# Nanobody mutations against an ABM domain-containing protein

The target was an ABM domain-containing protein from a Solirubrobacterales bacterium.

Target sequence: MASLVVPAGGVIRVSCATFDPSRLAEVEQMLRDTATYLLPAIKRLNGMLGYYAGASPEGSVVAVSLWDSEDHAKQMASLKKMTVDARKDAEAVGVSPPTIVNHPLAWQI

Starting nanobody, numbered sequentially along the chain: QVQLQESGGGLVQPGGSLRLSCAASGRISSDYSMSWFRQAPGKEREFVAVAFRSSGNIFYADSVQGRFTVSRDDAKNTVYLQMNSLKPEDTAVYYCAIKDYPSAGSFKRYWGQGTQVTVSS

The predicted pose of the binder on its target:
Amino acid sequence: MASLVVPAGGVIRVSCATFDPSRLAEVEQMLRDTATYLLPAIKRLNGMLGYYAGASPEGSVVAVSLWDSEDHAKQMASLKKMTVDARKDAEAVGVSPPTIVNHPLAWQI
Amino acid sequence: QVQLQESGGGLVQPGGSLRLSCAASGRISSDYSMSWFRQAPGKEREFVAVAFRSSGNIFYADSVQGRFTVSRDDAKNTVYLQMNSLKPEDTAVYYCAIKDYPSAGSFKRYWGQGTQVTVSS
């Protein structure tokens, strides 16, 4: 079984926010729309191994990304100017300010 | 009501250049974005570029990065798309769009009618 391998020193970045569950369809559309302009920019960053986003019917929205190092994961903070626009589009559909935490990789399978 | 007027489309040879314009008129809030999309026959509409007024950020699709350049005249609510090194794959109707952010938790979107760009020998 093939699997993604994150190197030693890798990082899991989690961005999590909430929204009114009655607006799920709008949040799902917002995720698709913001991907059109964000993903090209994110793919040009060094050391990004995977980027995933989703919204739950219970009113949680998450973006999870995998990085080969903490320094490379911190590039997301240097993208602050670009992420402000995605934050504005998320706010336009009622998504809360996100909580963002980088987690050093403990293990993978 | 916001109205959008695209201009500058046409026929050009591969490797050539064109400059598209999109002028917005009507009442827009102080915060908005202006985008270019394109649609080739039989294909889905795809993102080309967006310029955000408040942040000043400009984003491009991978397929046009380095060849297309967006510029803005914020006083006239106009965005331009300079298209260089054009390829037959760039042939499409190009649409301008505005996303207006009048208040927190809401937005309004407006579309132009489109302008044809044809890249052919």
């Amino acid at each position: 079984m093939a699997s993604l391998v994150v190197p030693a020193g890798g990082v899991i970045r989690v961005s999590c926010a909430t929204f009114d569950p009655s607006r799920l369809a709008e949040v799902e559309q917002m995720l698709r729309d913001t991907a059109t302009y964000l993903l090209p920019a994110i793919k040009r960053l060094n050391g990004m191994l995977g980027y995933y986003a989703g919204a739950s019917p219970e009113g949680s929205v998450v973006a999870v990304s995998l990085w080969d190092s903490e320094d490379h994961a911190k590039q997301m903070a240097s993208l602050k100017k670009m992420t402000v626009d995605a934050r504005k589009d998320a706010e336009a559909v009622g998504v809360s300010p996100p909580t963002i935490v980088n987690h050093p990789l403990a293990w993978q399978i | 009501q916001v109205q959008l007027q695209e201009s500058g489309g046409g026929l050009v040879q591969p490797g050539g250049s064109l400059r598209l314009s999109c002028a917005a008129s009507g009442r827009i809030s102080s915060d908005y974005s202006m985008s270019w999309f394109r649609q080739a026959p039989g294909k889905e509409r795809e993102f080309v570029a967006v310029a955000f007024r408040s942040s000043g950020n400009i984003f491009y699709a991978d397929s046009v990065q380095g060849r297309f350049t967006v510029s803005r005249d914020d006083a006239k609510n106009t965005v331009y798309l300079q298209m260089n090194s054009l390829k037959p794959e760039d042939t499409a109707v190009y649409y301008c769009a505005i996303k207006d952010y009048p208040s927190a938790g809401s937005f309004k979107r407006y579309w132009g009618q489109g302008t044809q760009v044809t890249v052919s020998s």

All structures and effects on binding are computed estimates that have not been tested experimentally.

## 1. S55R

S55R sharply diminished predicted affinity relative to the starting design, the first reference. Binder Ser55, in CDR2, had hydrogen-bonded to Asp85 on a target helix, but arginine gave no reliable model of the complex. Although arginine can pair with aspartate, this site may need a short hydroxyl side chain.

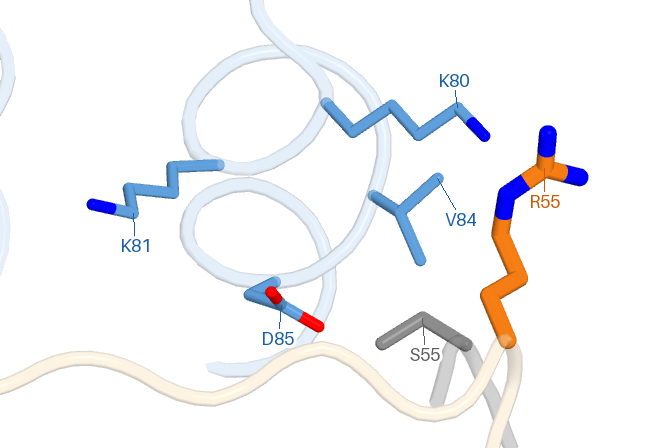
S55R beside target Lys80, Lys81, Val84 and Asp85, with the old side chain gray, the new one orange and target residues blue. The close-ups each come from a single predicted structure, whose polar contacts are dashed; the text follows the consensus of the predictions, so the two can differ.

## 2. S106Y

With S106Y, modeled target engagement was comparable to the reference, which stayed in place. Binder residue 106, in CDR3, kept its backbone-to-backbone hydrogen bond with target Ala92. Such a bond needs no particular side chain, which probably explains the tolerance.

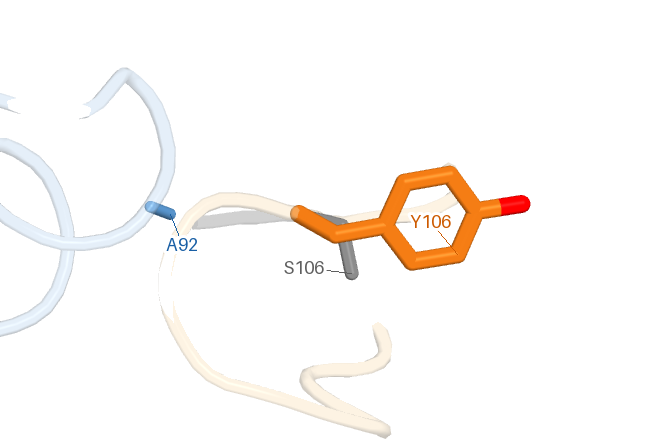
S106Y beside target Ala92.

## 3. F107V

The F107V variant was predicted to bind less tightly than the reference. In CDR3, Phe107 had rested against target Ala92 and Val93, whereas valine reached only Ala92. Binder Gly105 and Ser106 lost their backbone hydrogen bonds to target Arg23 and Ala92, although binder Ser54 and Lys99 gained polar contacts with target Lys88 and Asp33, respectively. The short, β-branched valine may have supported the loop poorly.

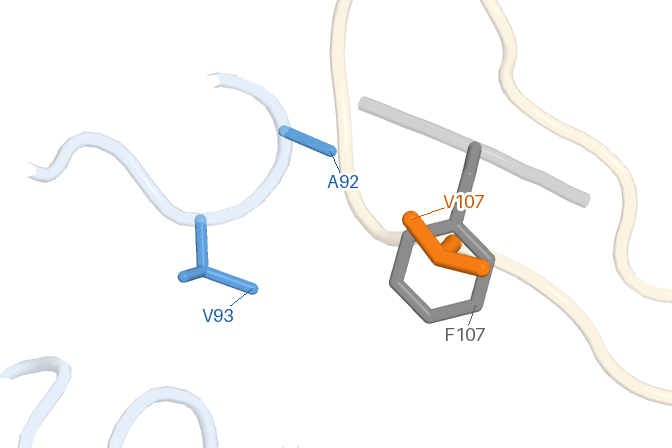
F107V beside target Ala92 and Val93.

## 4. F52L

F52L was a large setback for predicted binding. The CDR2 residue Phe52 had packed against target Tyr37 and Asp85, and with leucine the binder could not be placed with confidence. Hydrophobicity alone appeared insufficient, suggesting a need for the broad, flat ring.

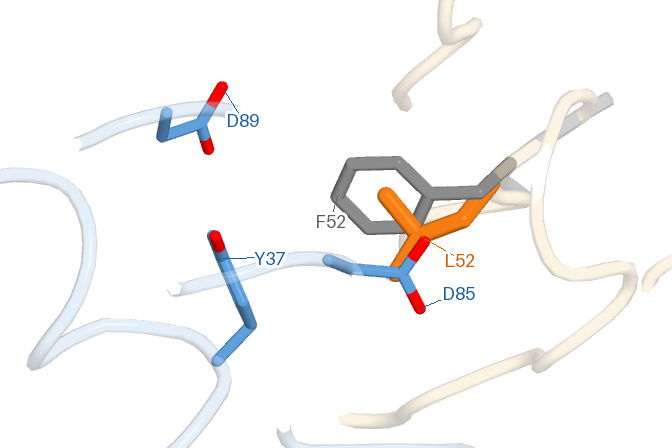
F52L laid onto the earlier design's pose, with target Tyr37, Asp85 and Asp89.

## 5. G105V

G105V gave poorer computed binding. Gly105, in CDR3, had formed backbone hydrogen bonds with target Arg23 and Glu91. Valine merely grazed these residues and target Ala92 and Val93, while binder Ser54 gained a hydrogen bond to target Lys88. The loop may depend on a backbone shape that glycine adopts most easily.

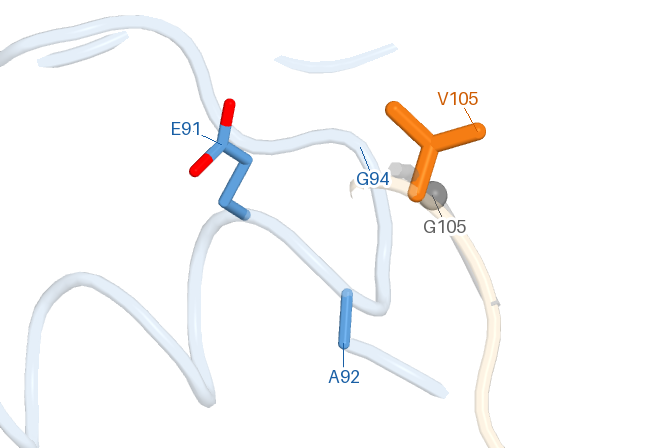
G105V beside target Glu91, Ala92 and Gly94.

## 6. K108L

K108L tightened the binder's predicted grip and became the reference. Neither lysine nor leucine at this CDR3 position touched the target consistently, so the contacts did not explain the gain. An indirect effect on loop shape or charge was possible.

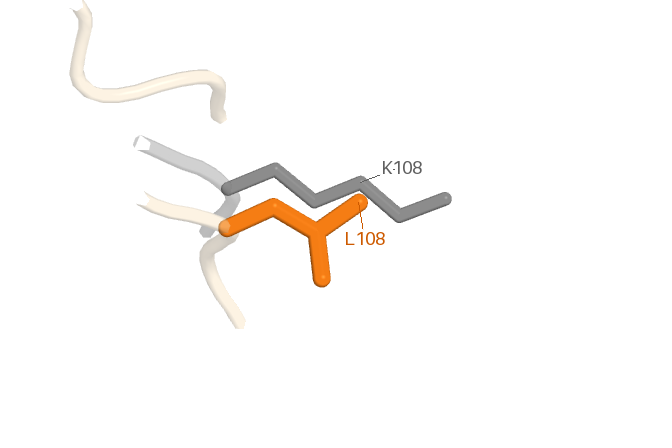
K108L, with no target residue close enough to be drawn.

## 7. V50F

Predicted affinity fell steeply with V50F relative to the K108L reference. Val50, in CDR2, had packed against target Tyr37. Phenylalanine touched both Thr36 and Tyr37 of the target, but binder framework residue Asp62 lost contact with target Pro40. The ring probably crowded a space suited to a small side chain, so broader contact did not mean a better fit.

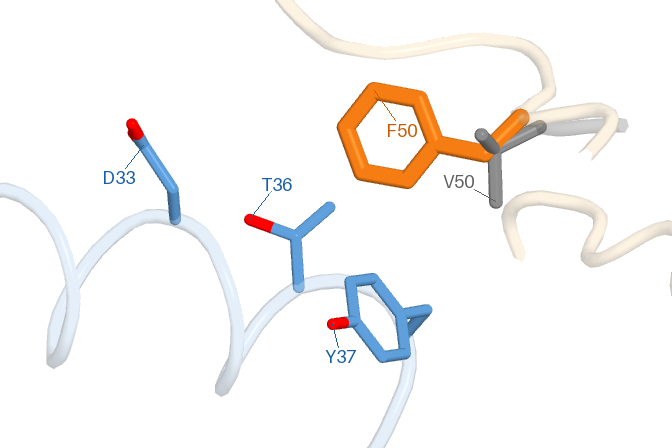
V50F beside target Asp33, Thr36 and Tyr37.

## 8. D31Y

D31Y greatly reduced modeled target engagement. Asp31, in CDR1, had lain against target Lys88 and formed a salt bridge with it; the tyrosine variant had no dependable binding geometry. Loss of the complementary charge, added bulk or both could have been responsible.

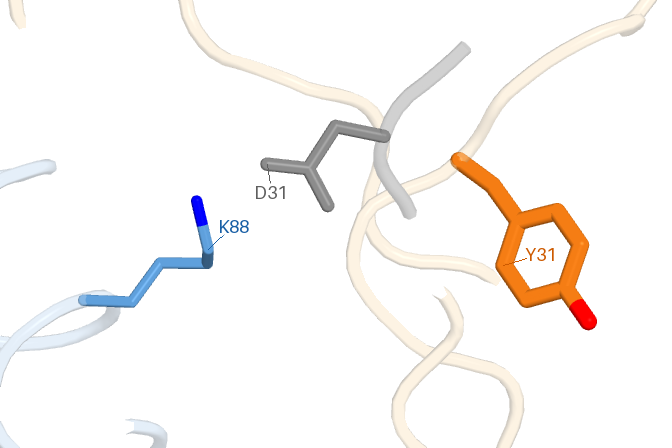
D31Y laid onto the earlier design's pose, with target Lys88.

## 9. F52L

F52L, now on the K108L background, was expected to bind far less tightly than the reference. The contacts of binder Phe52 with target Tyr37 and Asp85 again gave way to an uncertain complex. The repeat strengthened the case for an aromatic ring here.

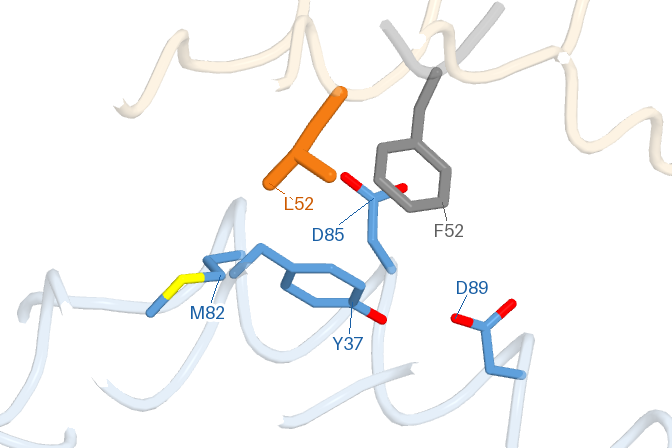
F52L beside target Tyr37, Met82, Asp85 and Asp89.

## 10. G105Y

G105Y was a setback in the predictions. Binder Tyr105 preserved the backbone hydrogen bond to target Arg23 and added packing against target Glu91, while binder Asp31 stopped packing against target Lys88. Because valine had also fared worse, glycine's small size or flexibility seemed to matter beyond the Arg23 bond itself.

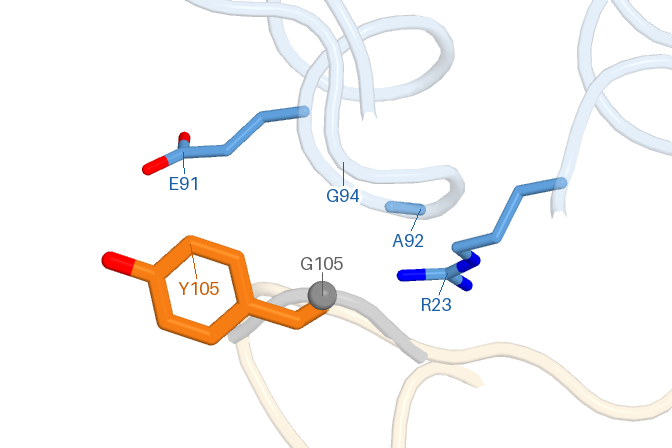
G105Y beside target Arg23, Glu91, Ala92 and Gly94.

## 11. R109P

R109P led to much poorer predicted binding. Arg109, in CDR3, had formed a salt bridge with target Asp33, and the proline variant yielded no trustworthy pose. Proline both removes the charge and restricts the backbone, and this design could not separate the two effects.

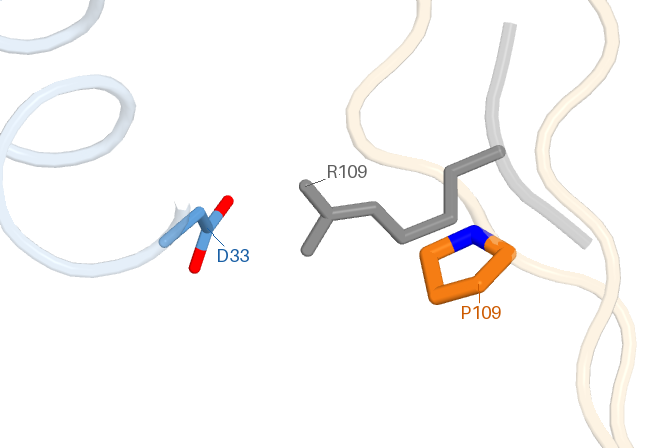
R109P beside target Asp33.

## 12. S55G

S55G greatly loosened the modeled grip. Glycine removed the binder hydroxyl that had bonded to target Asp85, and the binding mode became uncertain. With both a larger and a smaller residue faring badly, serine's precisely placed hydrogen bond was the likely requirement.

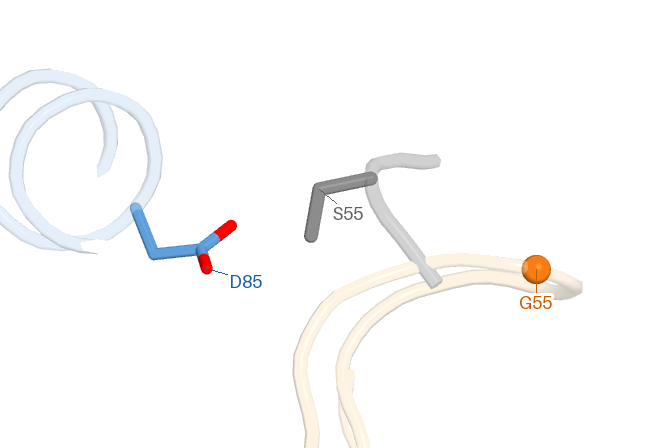
S55G laid onto the earlier design's pose, with target Asp85.

## 13. F107L

F107L improved predicted affinity and was carried forward with K108L as the reference. Like valine, binder Leu107 contacted target Ala92 but not Val93, so losing Val93 was unlikely to be the whole reason for valine's decline. Binder Asp31 and Asp62 also lost packing against target Lys88 and Pro40, respectively. These contacts did not account for the gain, but leucine, which branches farther from the backbone, spared the loop hydrogen bonds lost with valine.

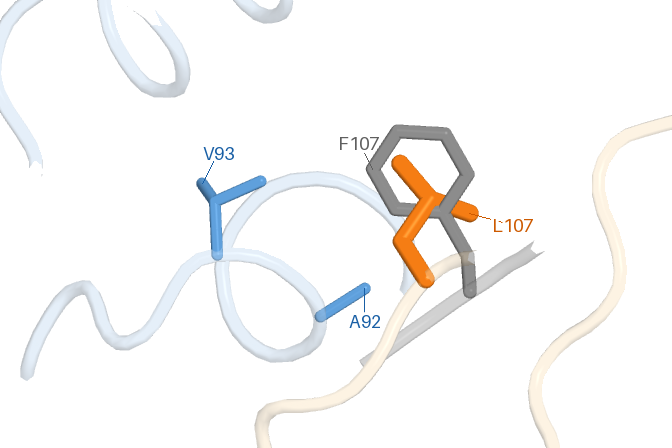
F107L beside target Ala92 and Val93.

## 14. F59Y

F59Y improved modeled target engagement and joined F107L+K108L in the reference. Tyrosine at this CDR2 position preserved phenylalanine's packing against target Tyr37, Met82 and Asp85 and added a hydrogen bond to Asp85. Elsewhere, binder Lys99 gained a salt bridge with target Asp33, and binder Asn57 lost its bond to the backbone of target Lys81. The benefit plausibly came from offering the carboxylate a hydroxyl without sacrificing the ring.

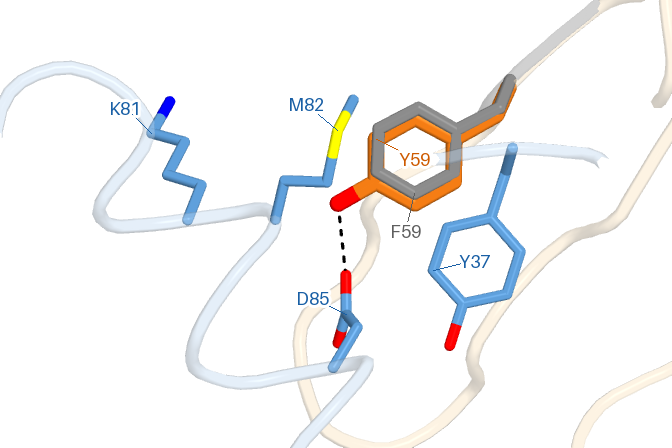
F59Y beside target Tyr37, Lys81, Met82 and Asp85.

## 15. N57S

The N57S variant was predicted to bind about as tightly as the reference and was not adopted. Serine kept this CDR2 position's hydrogen bond to target Asp85 but gave up asparagine's packing against target Lys81. The bridge from binder Lys99 to target Asp33 also disappeared. Both lost contacts therefore seemed dispensable, and either small polar residue could serve Asp85.

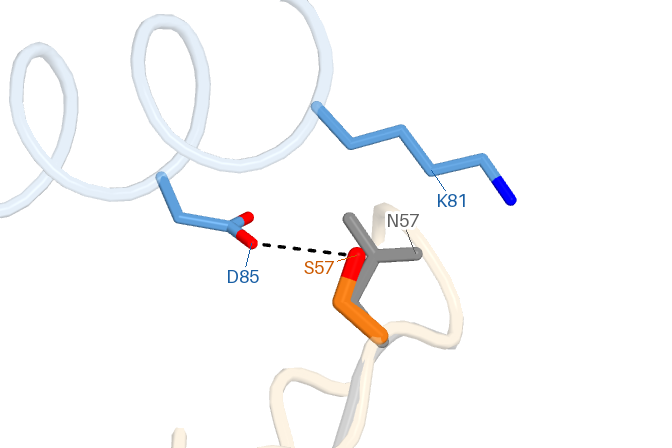
N57S beside target Lys81 and Asp85.

## 16. R109Q

R109Q was a setback for computed binding. Neutral glutamine lost arginine's salt bridge with target Asp33 and made no lasting contact, and binder Lys99 lost its bridge to target Asp89. New packing of binder Asp31, Tyr101 and Ala104 against target Lys88, Asp89 and Glu91, respectively, did not compensate. The positive charge thus appeared to matter, and proline's larger penalty may have reflected added backbone strain.

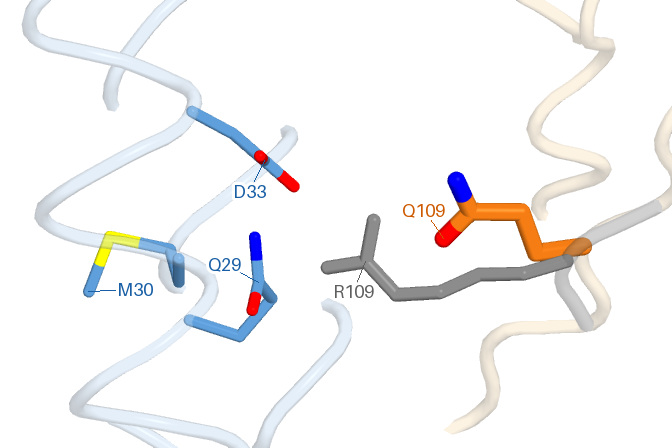
R109Q beside target Gln29, Met30 and Asp33.

## 17. F52G

F52G produced far poorer predicted binding. In the reference, binder Phe52 lay against target Tyr37, Asp85 and Asp89; removing its side chain left no credible pose. Together with the leucine results, this suggested that the ring anchored the interface.

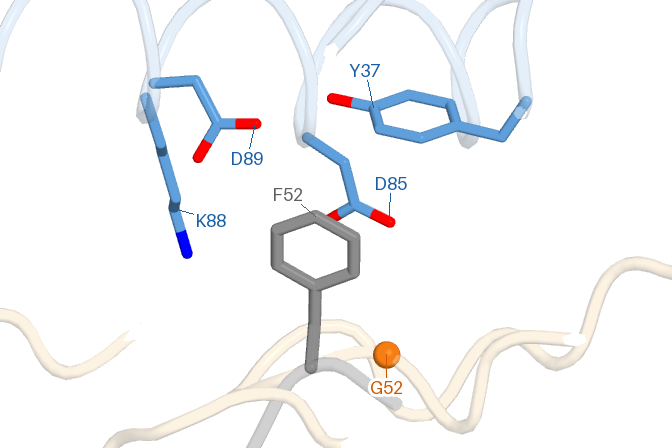
F52G beside target Tyr37, Asp85, Lys88 and Asp89.

## Final design and target preferences

The best design was F59Y+F107L+K108L. It had a confidently modeled interface and was predicted to bind far better than the starting nanobody.

Final sequence: QVQLQESGGGLVQPGGSLRLSCAASGRISSDYSMSWFRQAPGKEREFVAVAFRSSGNIYYADSVQGRFTVSRDDAKNTVYLQMNSLKPEDTAVYYCAIKDYPSAGSLLRYWGQGTQVTVSS

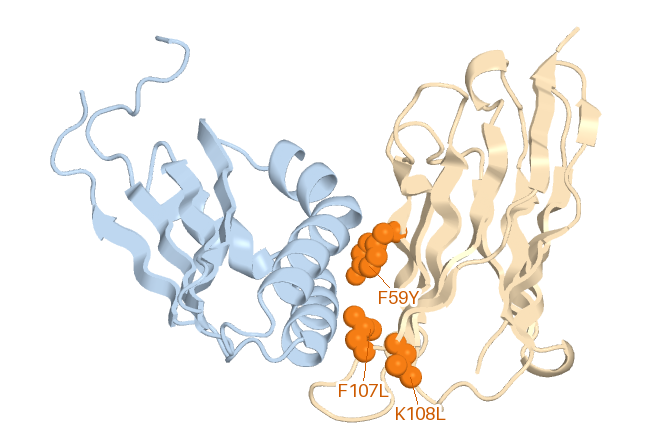
The whole final complex, with the target pale blue, the binder pale orange and side chains that differ from the start as orange spheres.

The predictions favored a close fit of CDR2 to the target's helical surface. Target Tyr37 was best served by a small hydrophobic residue at binder position 50 and aromatic rings at 52 and 59. Target Asp85 favored neutral hydrogen-bond donors on the binder: Ser55, asparagine or serine at 57, and Tyr59. Complementary charges were also preferred, with binder Asp31 facing target Lys88 and binder Arg109 facing target Asp33. Binder Lys99 and Tyr101 engaged target Asp89 but were never varied.

In CDR3, the models favored glycine at 105, leucine at 107 against target Ala92, and leucine over lysine at the noncontacting position 108, while 106 accepted serine or tyrosine. The changes they argued against were bulk at binder positions 50 and 105, loss of the ring at 52 or the hydroxyl at 55, valine at 107, and removal of the charge at 31 or 109.